# Mutational analysis of a nanobody designed against outer membrane porin F

The target was outer membrane porin F from Moraxellaceae, with the sequence: MLFDTDKSVVKSQYHDKIKEAADFLASHPNATVVIEGHTDSRASEPYNQALSERRANAVRNVLIKNYGVNPDIITAEGHGELRPIASNNTAEGRQQNRRVVAVFTY

The starting binder was a 125-residue nanobody: QVQLVESGGGSVQAGGSLRLSCAASGSTKSIFGYGWFRQAPGKEREGVAALSTGSGNPYYANSVKGRFTVSLDNAKNTVYLQMNSLKPEDTALYYCAATNILDFGIYNLGGINYWGQGTQVTVSA

The site comprised a helical face (target Tyr14 to Phe24) beside a strand (target Arg99 to Phe104), which the nanobody's CDR3 joined through backbone hydrogen bonds. All structures and binding outcomes were predicted by a model rather than measured. Numbering is sequential along each chain, without an antibody scheme. Each mutant derived from the working design, the best so far, which only an improvement replaced.

## 1. Phe104Ile

Binder Phe104, in CDR3, filled a pocket lined by target Leu2, Lys17, Ile18, Ala21, Ile35, Val59 and Val100 to Ala102. With isoleucine, the predicted likelihood of binding was about the same, and phenylalanine stayed. Isoleucine packed only against target Leu2 and Ile18 but preserved the backbone bond to Val100, suggesting that a smaller hydrophobic residue sufficed.

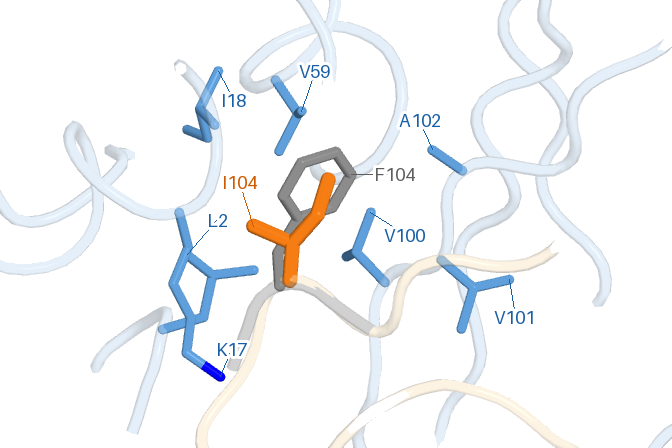
Phe104Ile, with the old side chain gray, the new orange, and target residues including Leu2 and Ile18 blue. In every panel, a dashed line is a polar contact in that particular model; the description keeps to bonds found in a majority of the models.

## 2. Ser52Asn + Gly54Asp + Ile101Leu + Ile106Arg

In CDR2, Ser52 hydrogen-bonded to target Glu20 and Gly54 grazed target Asp23; in CDR3, Ile101 touched target Val101 and Ile106 lacked a steady partner. The model found this mutant far less likely to bind. It could not be placed reliably; repulsion between the new aspartate and the acidic helix was one possible cause.

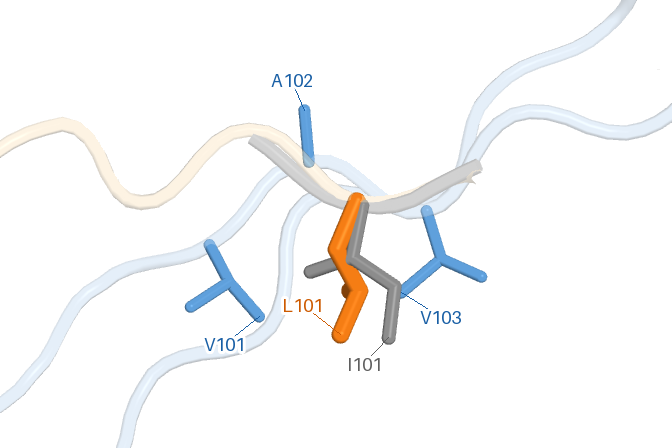
Ile101Leu beside target Val101, Ala102 and Val103.

## 3. Lys29Trp + Gly54Lys + Gly105Val + Ile106Gln

Lys29, in CDR1, rested against target Tyr106, both glycines skimmed the target, and binder Ile106 made no lasting contact. Predicted binding became far less likely. No dependable arrangement emerged, perhaps because the glycine positions had little room for side chains.

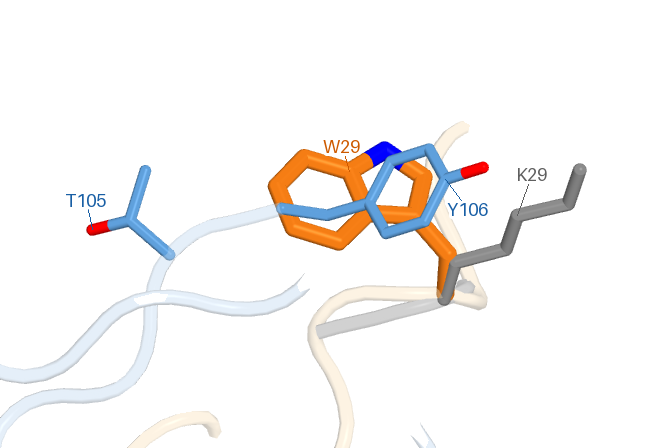
Lys29Trp, overlaid on the earlier pose, near target Thr105 and Tyr106.

## 4. Ser30Gly + Ser52Asp + Asn100Ser + Phe104Tyr

Binder Ser30 touched target Thr105 and Tyr106, while binder Ser52 and Asn100 hydrogen-bonded to target Glu20 and Phe104, respectively. Replacing all three and the pocket phenylalanine made modelled binding much less likely. The pose was uncertain; burying a hydroxyl may have contributed, but no mutation was isolated.

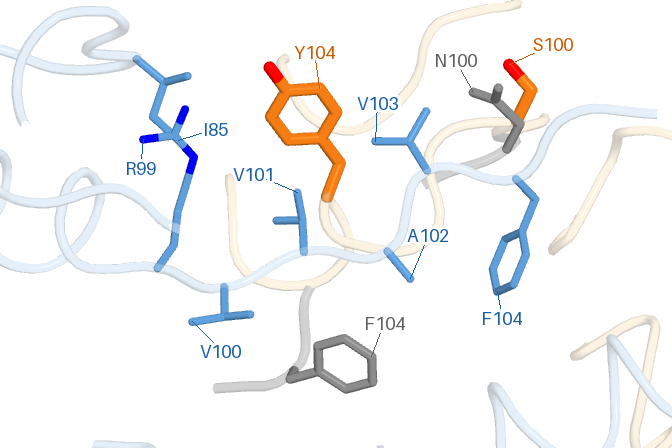
Phe104Tyr and Asn100Ser, overlaid on the earlier pose, along target Arg99 to Phe104.

## 5. Tyr59Lys + Asn100Met + Leu102Trp + Phe104Gln

Tyr59, in CDR2, hydrogen-bonded to target Glu20. The three CDR3 residues paired with the target strand, Leu102 also meeting target Glu20 and Ala21. By the model, this mutant was far less likely to bind. Its contacts were unresolved, although a bulky tryptophan and a polar glutamine plausibly disrupted the hydrophobic core.

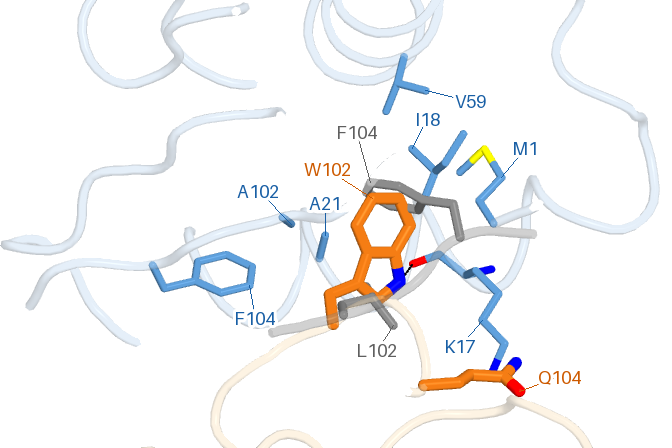
Leu102Trp and Phe104Gln among target Lys17, Ile18, Ala21 and Val59.

## 6. Gly54Tyr

Binder Gly54 lay lightly against target Asp23, Phe24, Ser27 and His28. Tyrosine alone sharply lowered the predicted likelihood of binding. No reliable complex resulted, suggesting that CDR2 needed glycine's small size or backbone freedom here.

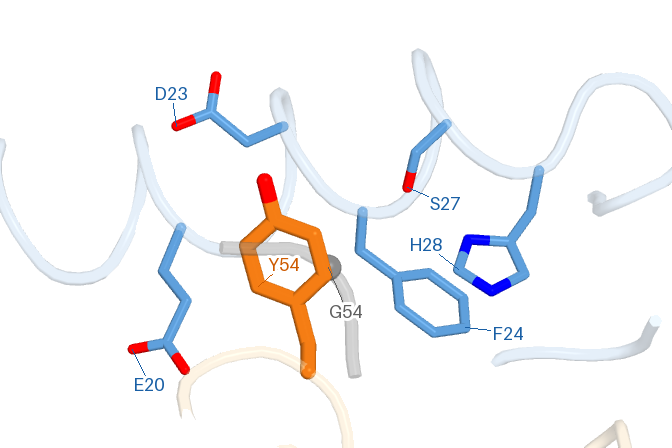
Gly54Tyr facing target Asp23, Phe24, Ser27 and His28.

## 7. Phe32Asn + Asn57Leu + Tyr59Asn + Gly105Asp

Phe32, in CDR1, packed against target Glu20, Phe24 and Phe104. Binder Asn57 and Tyr59 hydrogen-bonded to that glutamate, and binder Gly105 brushed target Tyr14. The mutant was computed to be far less likely to bind. It had no clear placement; lost aromatic packing and lost hydrogen bonds were both plausible causes.

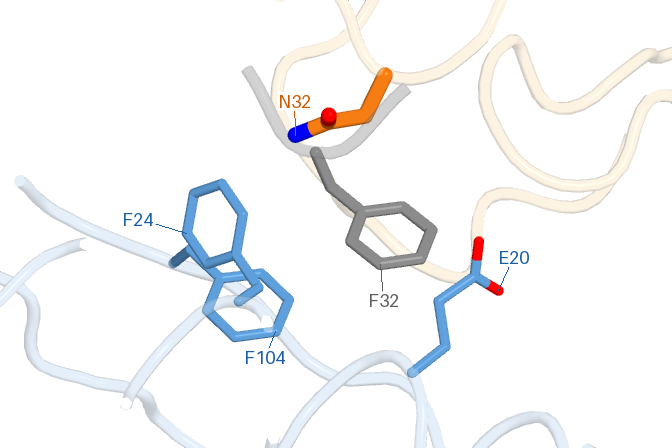
Phe32Asn with target Glu20, Phe24 and Phe104.

## 8. Ser30Thr + Ser52Asp + Ile101Val + Gly111Asn

On the binder, Ser30 touched the target's C-terminus, Ser52 bonded to target Glu20, Ile101 met target Val101, and Gly111 had no steady contact. The model judged this mutant more likely to bind, and it became the working design.

Binder Asp52 formed a salt bridge with target Lys17, despite lying near the like-charged Glu20. Binder Val101 packed against target Val101 and Val103, Thr30 grazed target Phe24, and Asn111 lightly touched target Ile85, Arg99 and Val101. Binder Lys29 lost its packing on target Tyr106, and binder Phe32 and Ser55 their contacts with target Glu20. The salt bridge and broader strand packing probably outweighed these losses, though credit could not be apportioned.

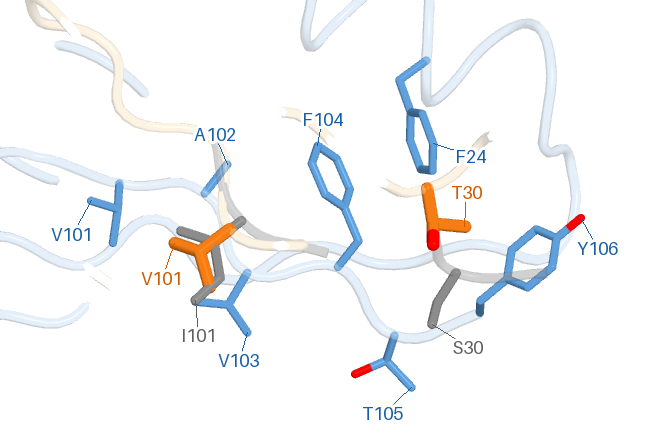
Ile101Val and Ser30Thr with target Phe24, Val101, Val103 and Tyr106.

## 9. Leu109Phe

Leu109, in CDR3, had no consistent target partner. Phenylalanine made predicted binding more likely and was carried forward. It only brushed target Gln96, too little to explain the gain.

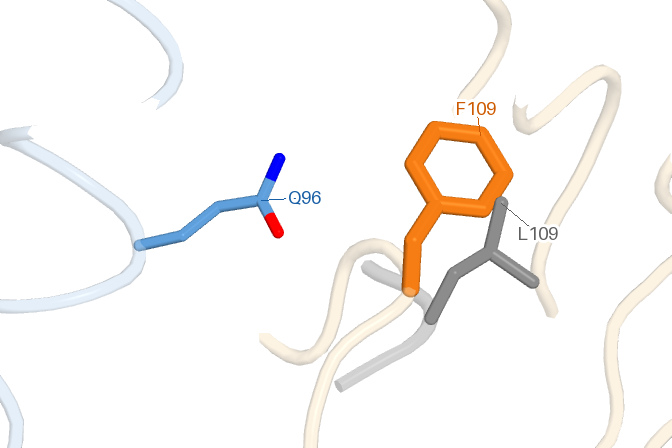
Leu109Phe near target Gln96.

## 10. Asp103Glu

Binder Asp103 lay against target Val101. Lengthening it left the modelled likelihood of binding essentially unchanged, so aspartate was retained. Glutamate made glancing contacts with target Lys17 and Arg99 to Val101; conserving the charge may have made the exchange neutral.

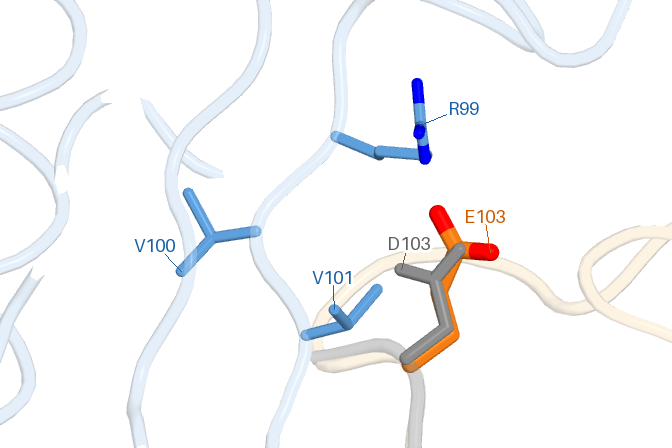
Asp103Glu beside target Arg99, Val100 and Val101.

## 11. Phe104Tyr

Binder Phe104 still occupied the pocket between helix and strand. With tyrosine, the nanobody was far less likely to bind in the model, and no trustworthy pose remained. Since isoleucine had been tolerated, the pocket apparently accepted a smaller side chain more readily than an added hydroxyl, which is costly to bury without a partner.

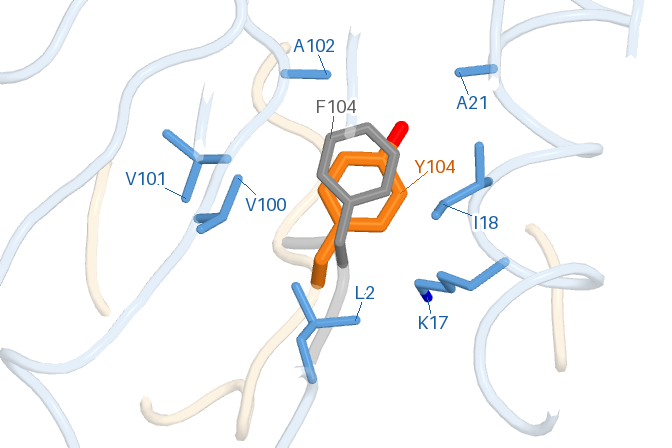
Phe104Tyr among target Leu2, Ile18, Ala21 and Val100.

## 12. Val101Thr + Phe109Met

Binder Val101 packed against target Val101 and Val103, while binder Phe109 grazed target Gln96. The computed likelihood of binding fell steeply. Threonine kept only the Val101 contact, and methionine had no steady partner. A hydroxyl replacing a methyl probably suited this hydrophobic patch poorly, although either mutation could have been responsible.

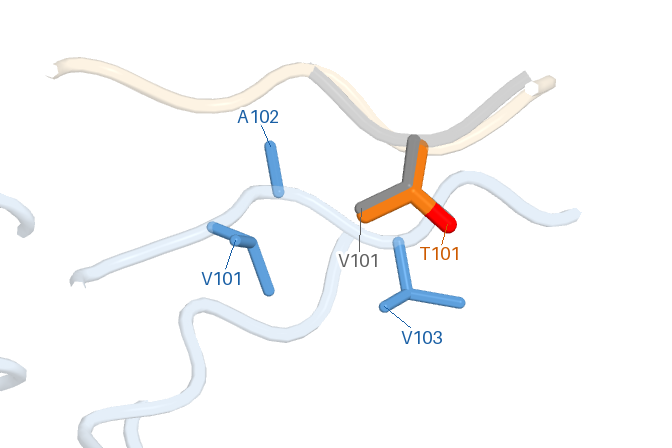
Val101Thr against target Val101, Ala102 and Val103.

## 13. Asp103Ile

Binder Asp103 contacted target Val101 on the strand. Isoleucine left the design less likely to bind, by the model. That packing persisted, so the loss may have reflected removal of a negative charge near target Lys17 and Arg99.

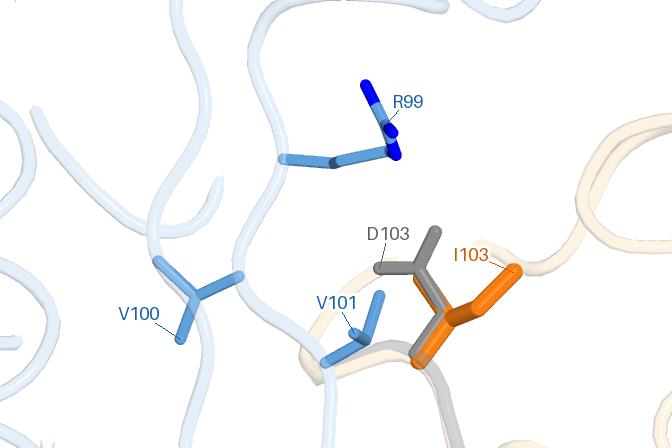
Asp103Ile beside target Arg99, Val100 and Val101.

## 14. Phe104Trp + Gly105Tyr

Binder Phe104 sat in the pocket, with its neighbour Gly105 skimming target Tyr14 and Lys17. Enlarging both made predicted binding far less likely. The model settled on no pose, consistent with crowding at either position.

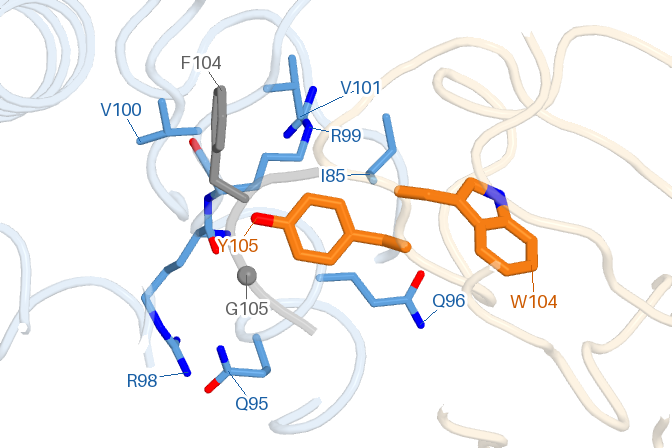
Phe104Trp and Gly105Tyr, overlaid on the earlier pose, with target Ile85, Gln96 and Arg99.

## 15. Gly105Leu + Gly110Asn

These CDR3 glycines made faint contacts, Gly105 with the target helix and Gly110 with target Ile85. The model rated the mutant much less likely to bind and could not position it with confidence. Added side chains may have clashed or distorted the loop.

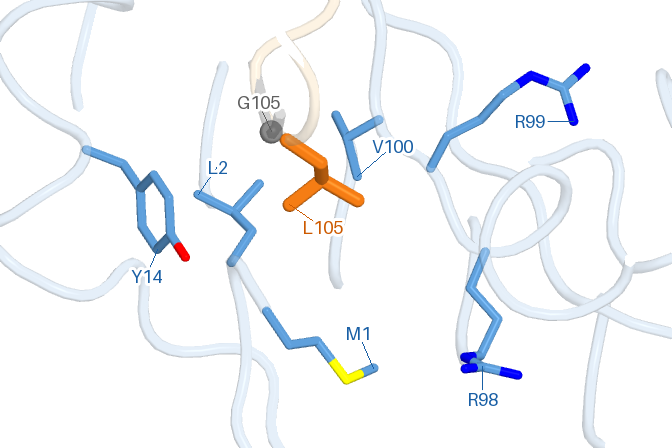
Gly105Leu near target Leu2, Tyr14 and Val100.

## 16. Asp52Thr

Binder Asp52 paired with target Lys17, close to Glu20. Threonine made binding far less likely in the prediction. It hydrogen-bonded to target Glu20, and binder Lys29 and Thr30 gained contacts with target Tyr106 and Thr105, respectively. These apparently could not replace the salt bridge.

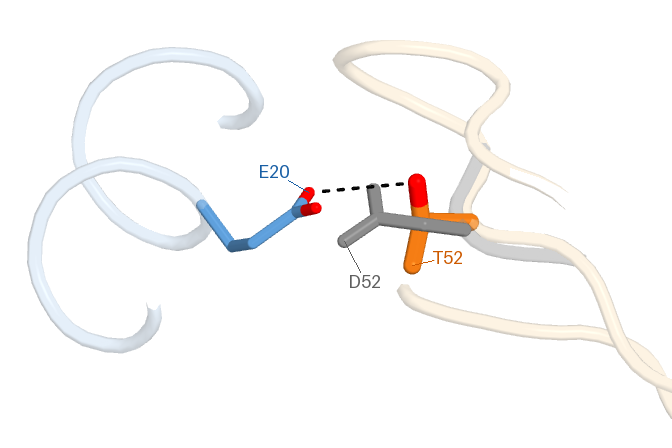
Asp52Thr beside target Glu20, with the old binder overlaid on the new pose.

## 17. Thr30Ile

In the working design, binder Thr30 now packed against target Phe24 and Tyr106. The isoleucine mutant was predicted to be far less likely to bind. It touched the same residues, so the contacts left the loss unexplained.

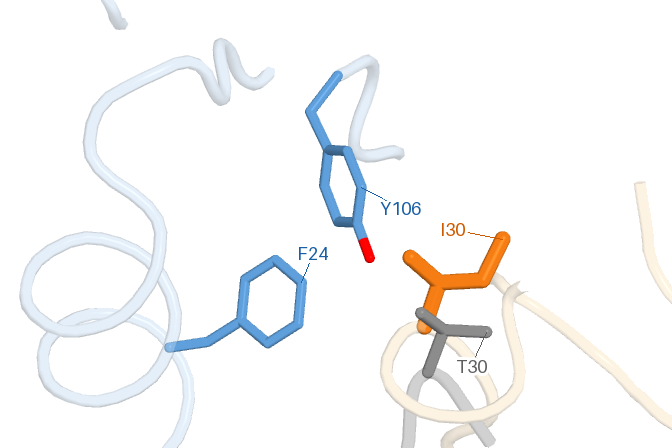
Thr30Ile with target Phe24 and Tyr106.

## 18. Gly54Asp + Leu102Met + Asp103Leu + Asn111Ser

Binder Leu102 packed against target Glu20, Ala21 and Phe104, and binder Asp103 against target Val101; binder Gly54 and Asn111 made only marginal contacts. Modelled binding again became far less likely, with no reliable pose. Losing the glycine and the acid at 103 echoed earlier losses, but their effects could not be separated.

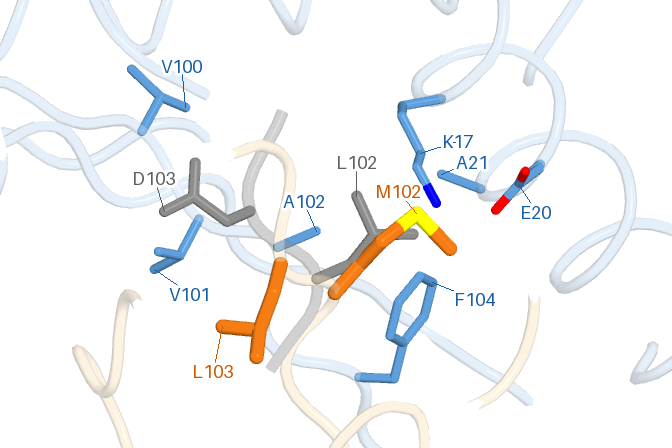
Leu102Met and Asp103Leu with target Glu20, Ala21, Val101 and Phe104.

## 19. Ser27Met + Asp103Glu

Ser27, in CDR1, had no steady target contact, and binder Asp103 rested on target Val101. This mutant was more likely to bind, by the model, and became the working design. Met27 also lacked a partner, while Glu103 kept the packing. Binder Lys29 regained its packing on target Tyr106 and bonded to its backbone, and binder Thr30 exchanged packing on that tyrosine for a backbone hydrogen bond. Because Asp103Glu alone had been neutral, Met27 probably contributed indirectly, perhaps by repositioning CDR1, alone or together with Glu103.

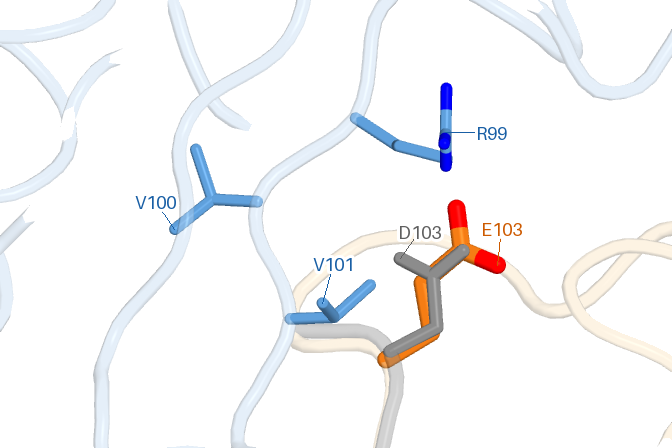
Asp103Glu alongside target Arg99, Val100 and Val101.

## The resulting design and the target's preferences

The best design carried Ser27Met + Ser30Thr + Ser52Asp + Ile101Val + Asp103Glu + Leu109Phe + Gly111Asn. By the model, it was far more likely to bind than the starting nanobody, with a confidently predicted interface.

Its sequence was: QVQLVESGGGSVQAGGSLRLSCAASGMTKTIFGYGWFRQAPGKEREGVAALDTGSGNPYYANSVKGRFTVSLDNAKNTVYLQMNSLKPEDTALYYCAATNVLEFGIYNFGNINYWGQGTQVTVSA

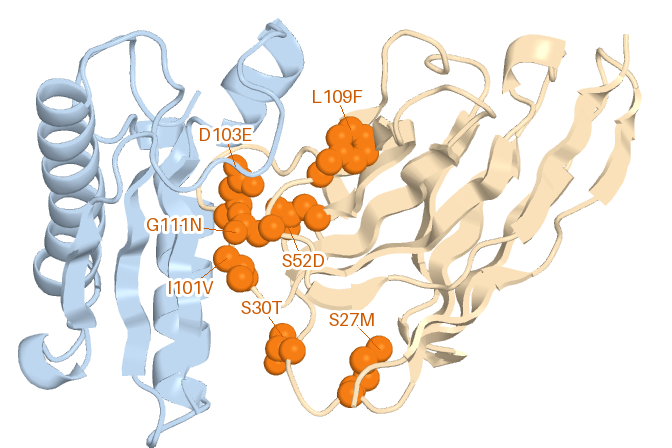
The final complex, with the target pale blue, the binder pale orange, and side chains differing from the start as orange spheres.

The predictions favored a CDR3 that paired with the target strand through the backbones of binder Leu102 and Phe104, with hydrophobic side chains at 101, 102 and 104. Phenylalanine or isoleucine suited the pocket. Around this core, they favored aspartate at binder 52 for target Lys17, an acid at binder 103, and phenylalanine at binder 109. At one edge, binder Lys29, Thr30 and Phe32 engaged the target's aromatic Phe24, Phe104 and Tyr106; at the other, binder Asn108 and Asn111 hydrogen-bonded to target Gln96 and Arg99.

The predictions disfavored tyrosine at binder 54 or 104, threonine at 52, and isoleucine at 30 or 103. Less directly, the combined mutants argued for keeping binder Gly105 and avoiding polar or oversized side chains in the hydrophobic core.